The target is an HMA domain-containing protein from Eubacteriales.

Target sequence: MNQMLCSVSGIQNKDQKTQIKNSLNKIEGVGEVGVNLATGTLDIKYNDPATEADIKNCIENTGFKIVYE

Starting nanobody, numbered sequentially rather than by an antibody scheme: AVQLQASGGGFVQPGGSLRLSCAASGFTRGTVAMGWFRQAPGKEREFVSYINWYDGNTYYEDSVKGRFTISRDNSKNTVYLQMNSLRAEDTATYYCAALEISRRYKKLVLYWGQGTQVTVSS

All structures and binding outcomes described here are computed predictions, and none has been measured.

The first design carries Asn52→Arg in CDR2, where the asparagine hydrogen-bonds to target Ser7 and the backbone of target Thr39. The variant is predicted to be about as effective a binder as the starting nanobody, which remains the working design. Arg52 bonds instead to the backbone of target Ile11 and Leu37 and lies against Ala38, Thr39 and Gly40. Binder Val32 also shifts from target Ser7 and Tyr68 to Thr39 and Thr41, and binder Tyr50 loses Thr39, so gains and losses may cancel.

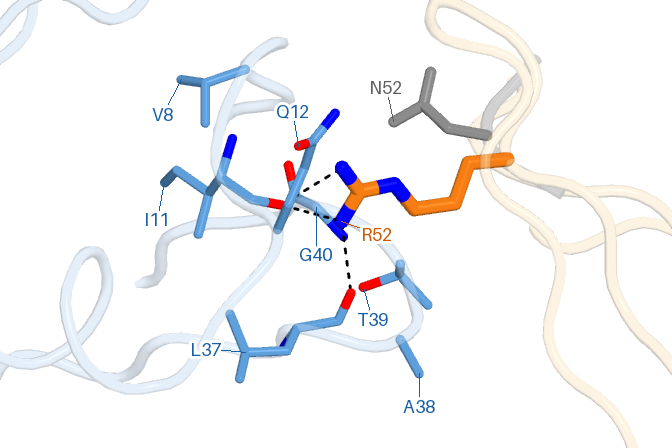
Asn52→Arg, with the old side chain in gray, the new one in orange and target residues, including Ile11 and Leu37 to Gly40, in blue. Throughout, dashed lines are the polar contacts of just the one model drawn; some don't hold up in repeat predictions, and the text doesn't count them.

Ile101→Leu alters a CDR3 residue that rests against target Leu5, Cys6 and Tyr68. Interaction with the target is predicted to be disfavoured, and the mutation is dropped. The variant cannot be placed on the target with confidence. Since leucine has the same size and hydrophobic character, this patch of strand residues probably suits the particular branching of isoleucine.

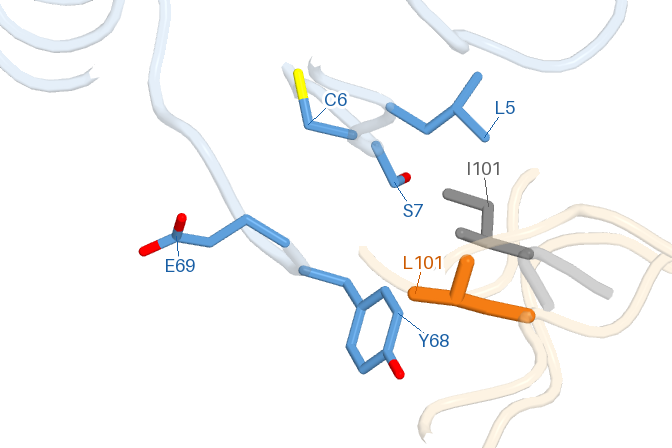
Ile101→Leu laid onto the earlier design's pose, near target Leu5, Cys6 and Tyr68.

Leu110→Glu puts a negative charge at a CDR3 position with no steady target contact. This form is predicted to perform better than the working design and replaces it. Glu110 makes no steady contact either, so the contacts do not explain the gain. An effect on loop conformation or overall charge is possible.

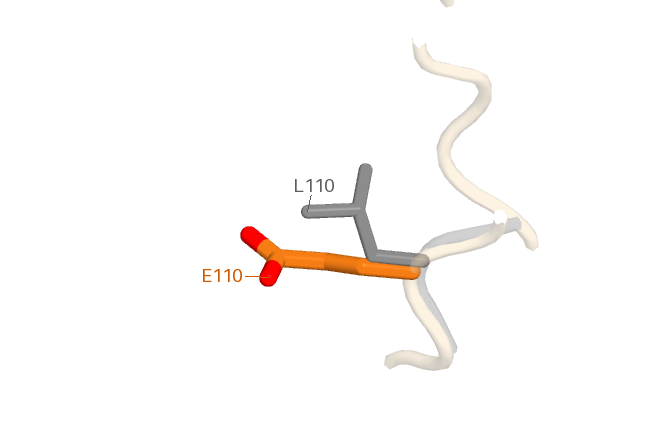
Leu110→Glu, with no target residue close enough to be drawn.

Gly30→Val + Tyr59→Ile changes a CDR1 glycine that grazes target Tyr68 and a CDR2 tyrosine that lies against target Leu37 and Ala38. The mutant is expected to bind far less avidly than the working design and is discarded. No reliable pose emerges. Either the loss of glycine's backbone freedom or the removal of the aromatic ring could be responsible.

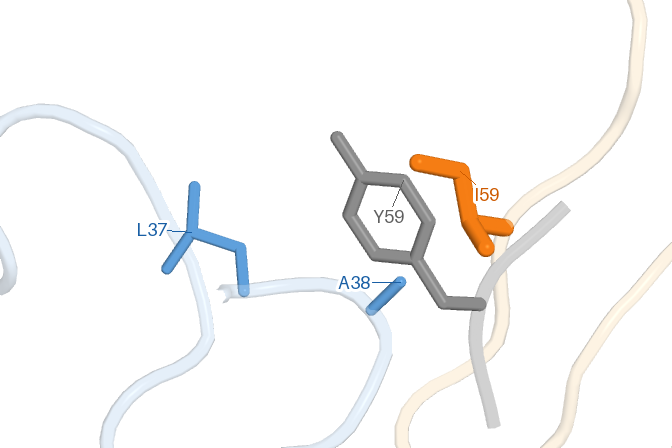
Tyr59→Ile beside target Leu37 and Ala38.

In Asn57→Tyr + Arg103→Met, the original CDR2 asparagine only brushes target Ile11 and Gln12. The CDR3 arginine hydrogen-bonds to the backbone of target Leu5 and Glu69 and also leans on Glu69. The variant is a weaker predicted binder and is not kept. Tyr57 contacts target Gln12, and Met103 contacts target Tyr68 and Glu69 without the hydrogen bonds. The added packing may not repay the lost polar interactions, although the mutations are not tested separately.

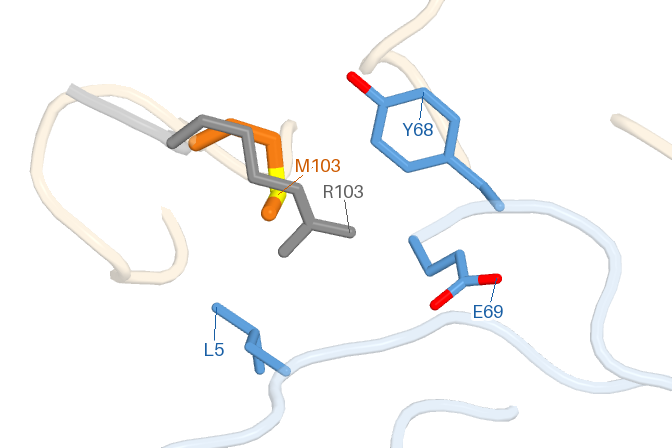
Arg103→Met with target Leu5, Tyr68 and Glu69.

Asn52→Arg is now made with Glu110 present, again replacing hydrogen bonds to target Ser7 and the Thr39 backbone. Binding is computed to be disfavoured, so the working design keeps Asn52. Arginine reaches the backbone of target Ile11 and Leu37 and sits against Thr39 and Gly40. However, binder Asp55 loses a hydrogen bond that it makes to target Ser9 in the working design, which may tip the balance.

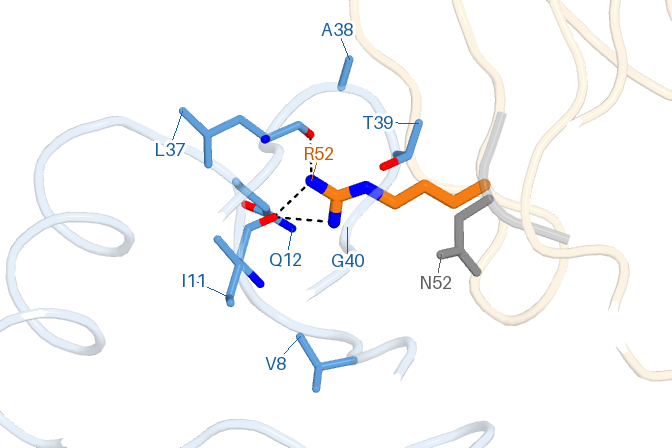
Asn52→Arg among target Ile11, Leu37, Thr39 and Gly40.

Arg29→Ile replaces a CDR1 residue that has only marginal contact with target Tyr68 in the working design. The modelled form performs far worse and is set aside. It has no dependable pose, an effect that so light a contact does not explain. The β-branched, hydrophobic replacement might disturb the shape of CDR1.

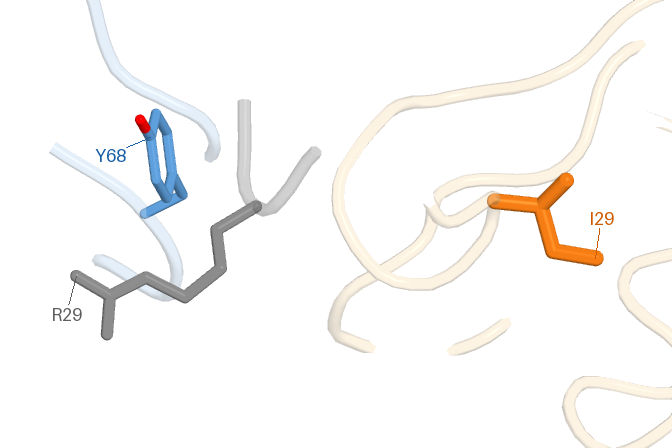
Arg29→Ile laid onto the earlier design's pose, beside target Tyr68.

Thr31→Ile + Leu99→Val changes a CDR1 residue without steady target contact and a CDR3 residue that touches target Thr39. The mutant is expected to bind more avidly and becomes the working design, with Glu110 retained. Ile31 still has no steady contact, and Val99 still meets Thr39. The shorter valine may fit more easily, or isoleucine may stabilise CDR1, but the unchanged contacts give neither mutation the credit.

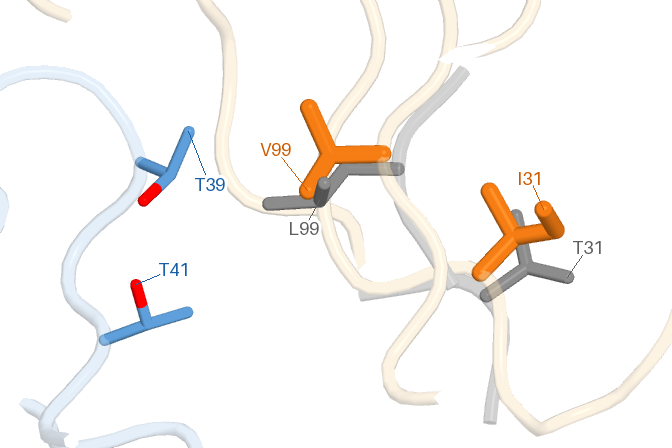
Thr31→Ile + Leu99→Val with target Thr39 and Thr41.

Tyr50→Met removes a CDR2 ring that lies over target Ala38 and Thr39. The variant is predicted to be a weaker binder than the working design, and tyrosine stays. Met50 reaches only Ala38, and the hydrogen bonds from binder Asn52 to target Ser7 and from binder Asp55 to target Ser9 disappear. The rigid ring probably both covers the target loop and helps position the rest of CDR2.

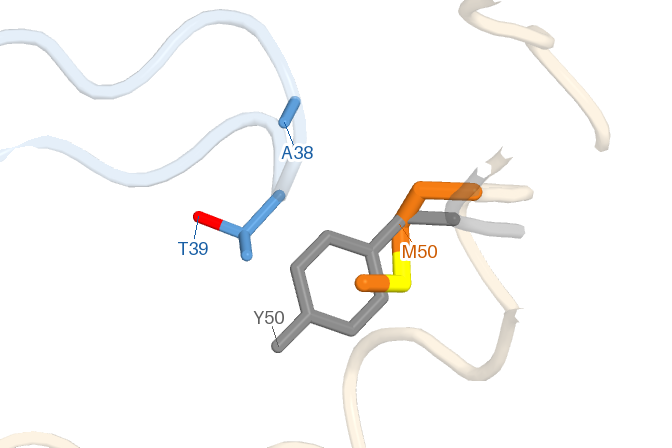
Tyr50→Met next to target Ala38 and Thr39.

Glu110→Leu restores the starting residue where glutamate has no persistent contact with the target. Interaction is predicted to be disfavoured, and Glu110 is retained. Leucine again forms no steady contact. The preference for glutamate thus holds in a second background, presumably through an indirect effect.

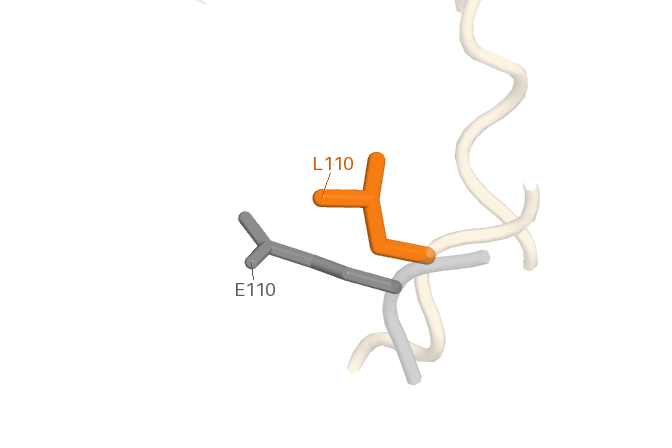
Glu110→Leu, with no target residue near enough to show.

Asn52→Arg is next combined with Ile31, Val99 and Glu110, a background in which asparagine still bonds to target Ser7 and the Thr39 backbone. This form is predicted to perform better and becomes the working design. Arg52 hydrogen-bonds to the backbone of target Ile11 and Leu37 and rests on Thr39 and Gly40, this time with no contacts lost elsewhere. Its long side chain and guanidinium group suit exposed loop carbonyls, but the benefit seems to appear only when the surrounding interface stays intact.

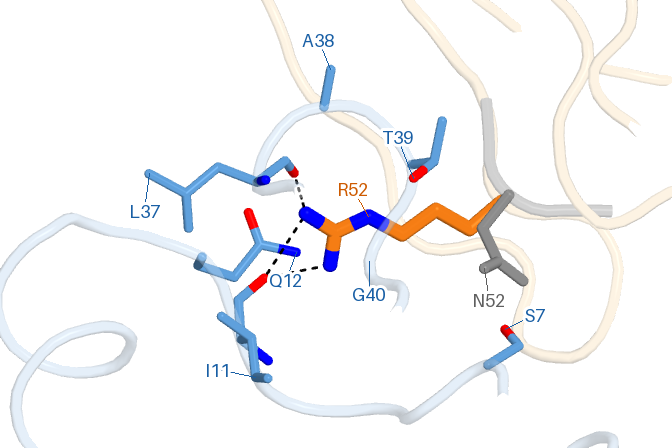
Asn52→Arg with target Ser7, Ile11, Leu37, Thr39 and Gly40.

Ala33→Tyr enlarges a CDR1 side chain that sits against target Thr39. The mutant is expected to bind far less avidly than the working design and is dropped. No confident binding arrangement is found. The space beside Thr39 probably accommodates a methyl group but not an aromatic ring.

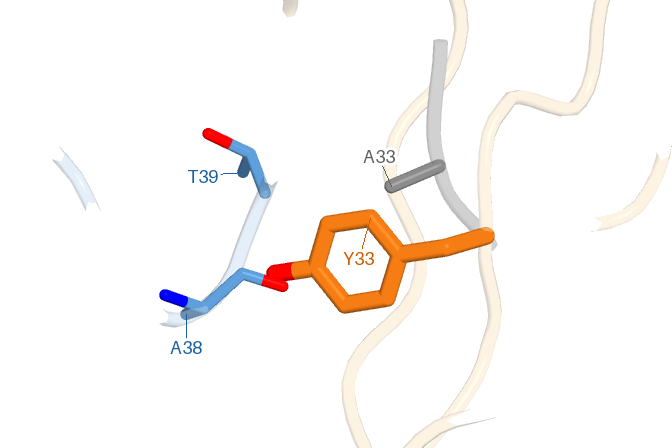
Ala33→Tyr beside target Ala38 and Thr39.

Val99→Tyr places the same ring in CDR3, where valine also touches target Thr39. The variant is a far weaker predicted binder, and Val99 stays. Its position on the target is uncertain. Both leucine and valine give defined complexes, which suggests that this site accepts aliphatic residues but lacks room for tyrosine.

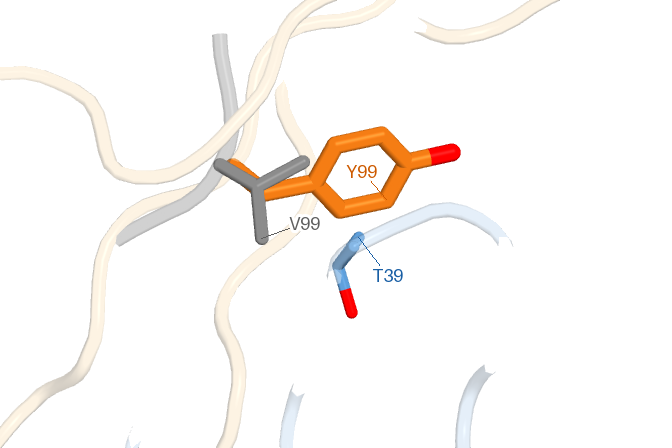
Val99→Tyr beside target Thr39.

Arg52→Gln + Lys107→Glu replaces the arginine that bridges the backbone of target Ile11 and Leu37, along with a CDR3 lysine that skims target Leu5. Interaction is computed to be disfavoured, and neither mutation is carried forward. Gln52 bonds to the backbone of target Leu37 and Ala38 and still meets Thr39 and Gly40, but loses Ile11, while Glu107 remains peripheral. Binder Arg103 loses its bond to the Leu5 backbone and gains contact with target Tyr68, and binder Leu108 moves from target Thr41 to Leu5. The shorter reach of glutamine and the CDR3 rearrangement could each contribute.

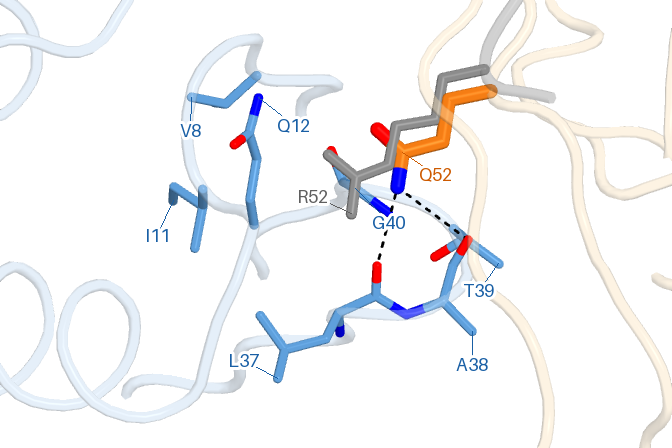
Arg52→Gln with target Ile11 and Leu37 to Gly40.

Ile101→Asn introduces an amide where isoleucine contacts target Leu5, Cys6 and Tyr68. This form is predicted to perform far worse than the working design and is discarded. It yields no trustworthy pose. A polar group is probably costly to bury in this hydrophobic patch, and together with the leucine result this suggests that both shape and hydrophobicity matter.

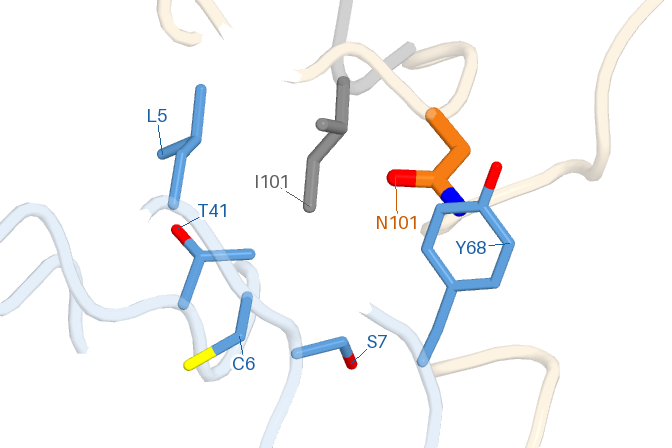
Ile101→Asn laid onto the earlier design's pose, near target Leu5, Cys6 and Tyr68.

Gly30→Leu + Val32→Tyr adds bulk to CDR1, where the glycine lightly touches target Tyr68 and the valine nestles against target Ser7 and Tyr68. The mutant is expected to bind far less avidly, leaving the working design unchanged. The complex cannot be modelled confidently. Crowding at position 32 is plausible, but so is a need for glycine at position 30, since both designs that replace it fare much worse.

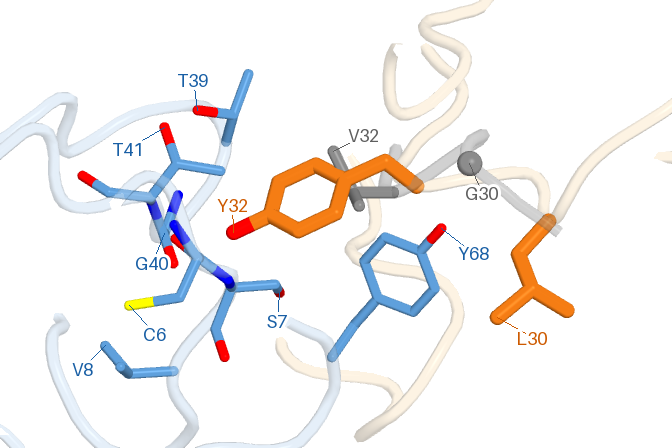
Gly30→Leu + Val32→Tyr laid onto the earlier design's pose, near target Ser7, Thr39, Thr41 and Tyr68.

Arg52→Val shortens the side chain that bonds to the backbone of target Ile11 and Leu37 and covers Thr39 and Gly40. The variant is predicted to be a far weaker binder, and Arg52 is kept. No well-defined pose results. Unlike asparagine, glutamine and arginine, valine has no side-chain hydrogen-bond donor, which this position appears to need.

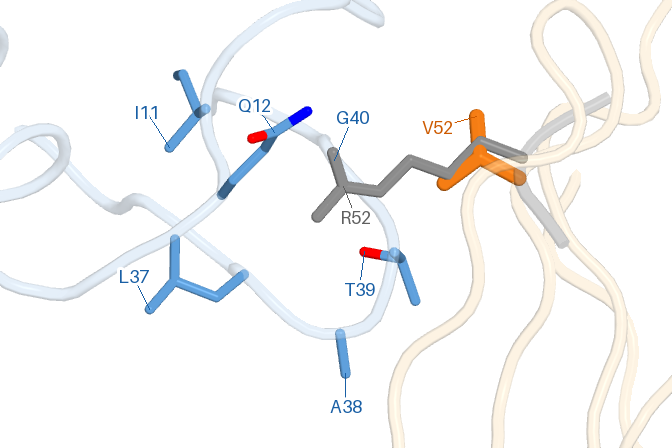
Arg52→Val with target Ile11, Leu37, Thr39 and Gly40.

Arg29→Val + Ala33→Leu changes the CDR1 arginine at the edge of target Tyr68 and the alanine against target Thr39. Interaction is predicted to be strongly disfavoured, and the pair is dropped. Val29 stays marginal, while Leu33 touches target Ala38 as well as Thr39. Binder Phe47 loses Ala38, and binder Val32 slides from target Ser7 and Tyr68 to Thr39 and Thr41. Leucine may be displacing its neighbours, but the earlier Arg29→Ile result means that losing the arginine could also account for the outcome.

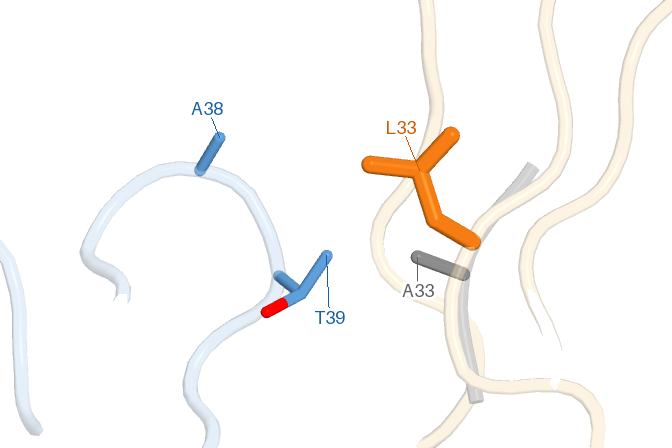
Ala33→Leu beside target Ala38 and Thr39.

Lys107→Glu, now made alone, reverses the charge of a residue in faint contact with target Leu5. This form is predicted to perform worse than the working design, and lysine stays. Glu107 hardly engages Leu5 either, but binder Arg103 again loses its bond to the Leu5 backbone, and binder Leu108 again gains contact with Leu5. The charge reversal appears to rearrange CDR3 by itself, so the decline with Arg52→Gln + Lys107→Glu cannot be assigned to glutamine.

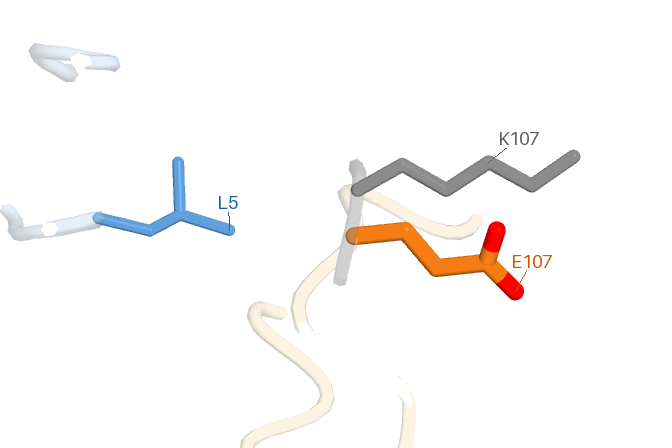
Lys107→Glu near target Leu5.

The best design overall carries Thr31→Ile + Asn52→Arg + Leu99→Val + Leu110→Glu. It is predicted to bind far better than the starting nanobody, and its interface is modelled with confidence.

Final sequence: AVQLQASGGGFVQPGGSLRLSCAASGFTRGIVAMGWFRQAPGKEREFVSYIRWYDGNTYYEDSVKGRFTISRDNSKNTVYLQMNSLRAEDTATYYCAAVEISRRYKKLVEYWGQGTQVTVSS

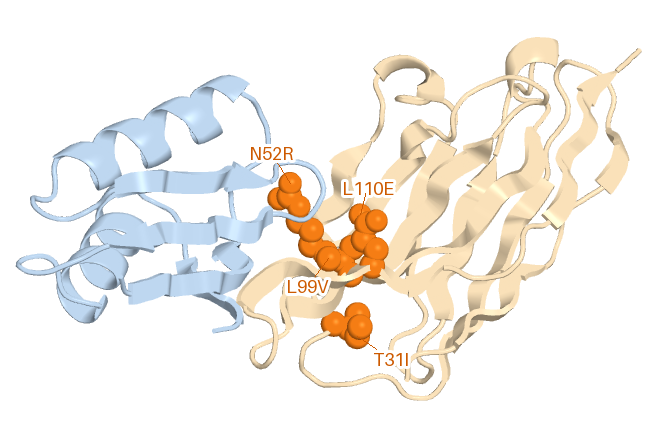
The whole final complex, with the target in pale blue, the binder in pale orange and the side chains that differ from the start as orange spheres.

The predictions favour a binder that fits closely around the target's Leu37 to Gly40 segment. Aromatic binder residues Phe47, Tyr50 and Tyr59 surround target Ala38, compact Ala33 and Val99 meet target Thr39, and Leu108 covers the nearby target Thr41. Binder position 52 calls for a hydrogen-bond donor, with arginine preferred once Ile31, Val99 and Glu110 are present.

Along the target's strands, the predictions favour hydrophobic contact with Tyr68 and its neighbours through binder Val32, Tyr54 and Ile101, with isoleucine preferred even over leucine at position 101. Polar binder residues complete the modelled interface: Arg103 bonds to the backbone of target Leu5 and Glu69, the Lys106 backbone bonds to target Gln3, and Asp55 lies against target Ser9.

The changes predicted to weaken binding include tyrosine at binder position 33 or 99, methionine at 50, valine at 52 and a polar residue such as asparagine at 101. Replacing Gly30, Val32, Tyr59 or Arg103 also looks risky, although that evidence comes only from paired mutations. Residues with little or no target contact cannot be assumed free to vary, as the predictions also favour keeping binder Arg29, Lys107 and Glu110.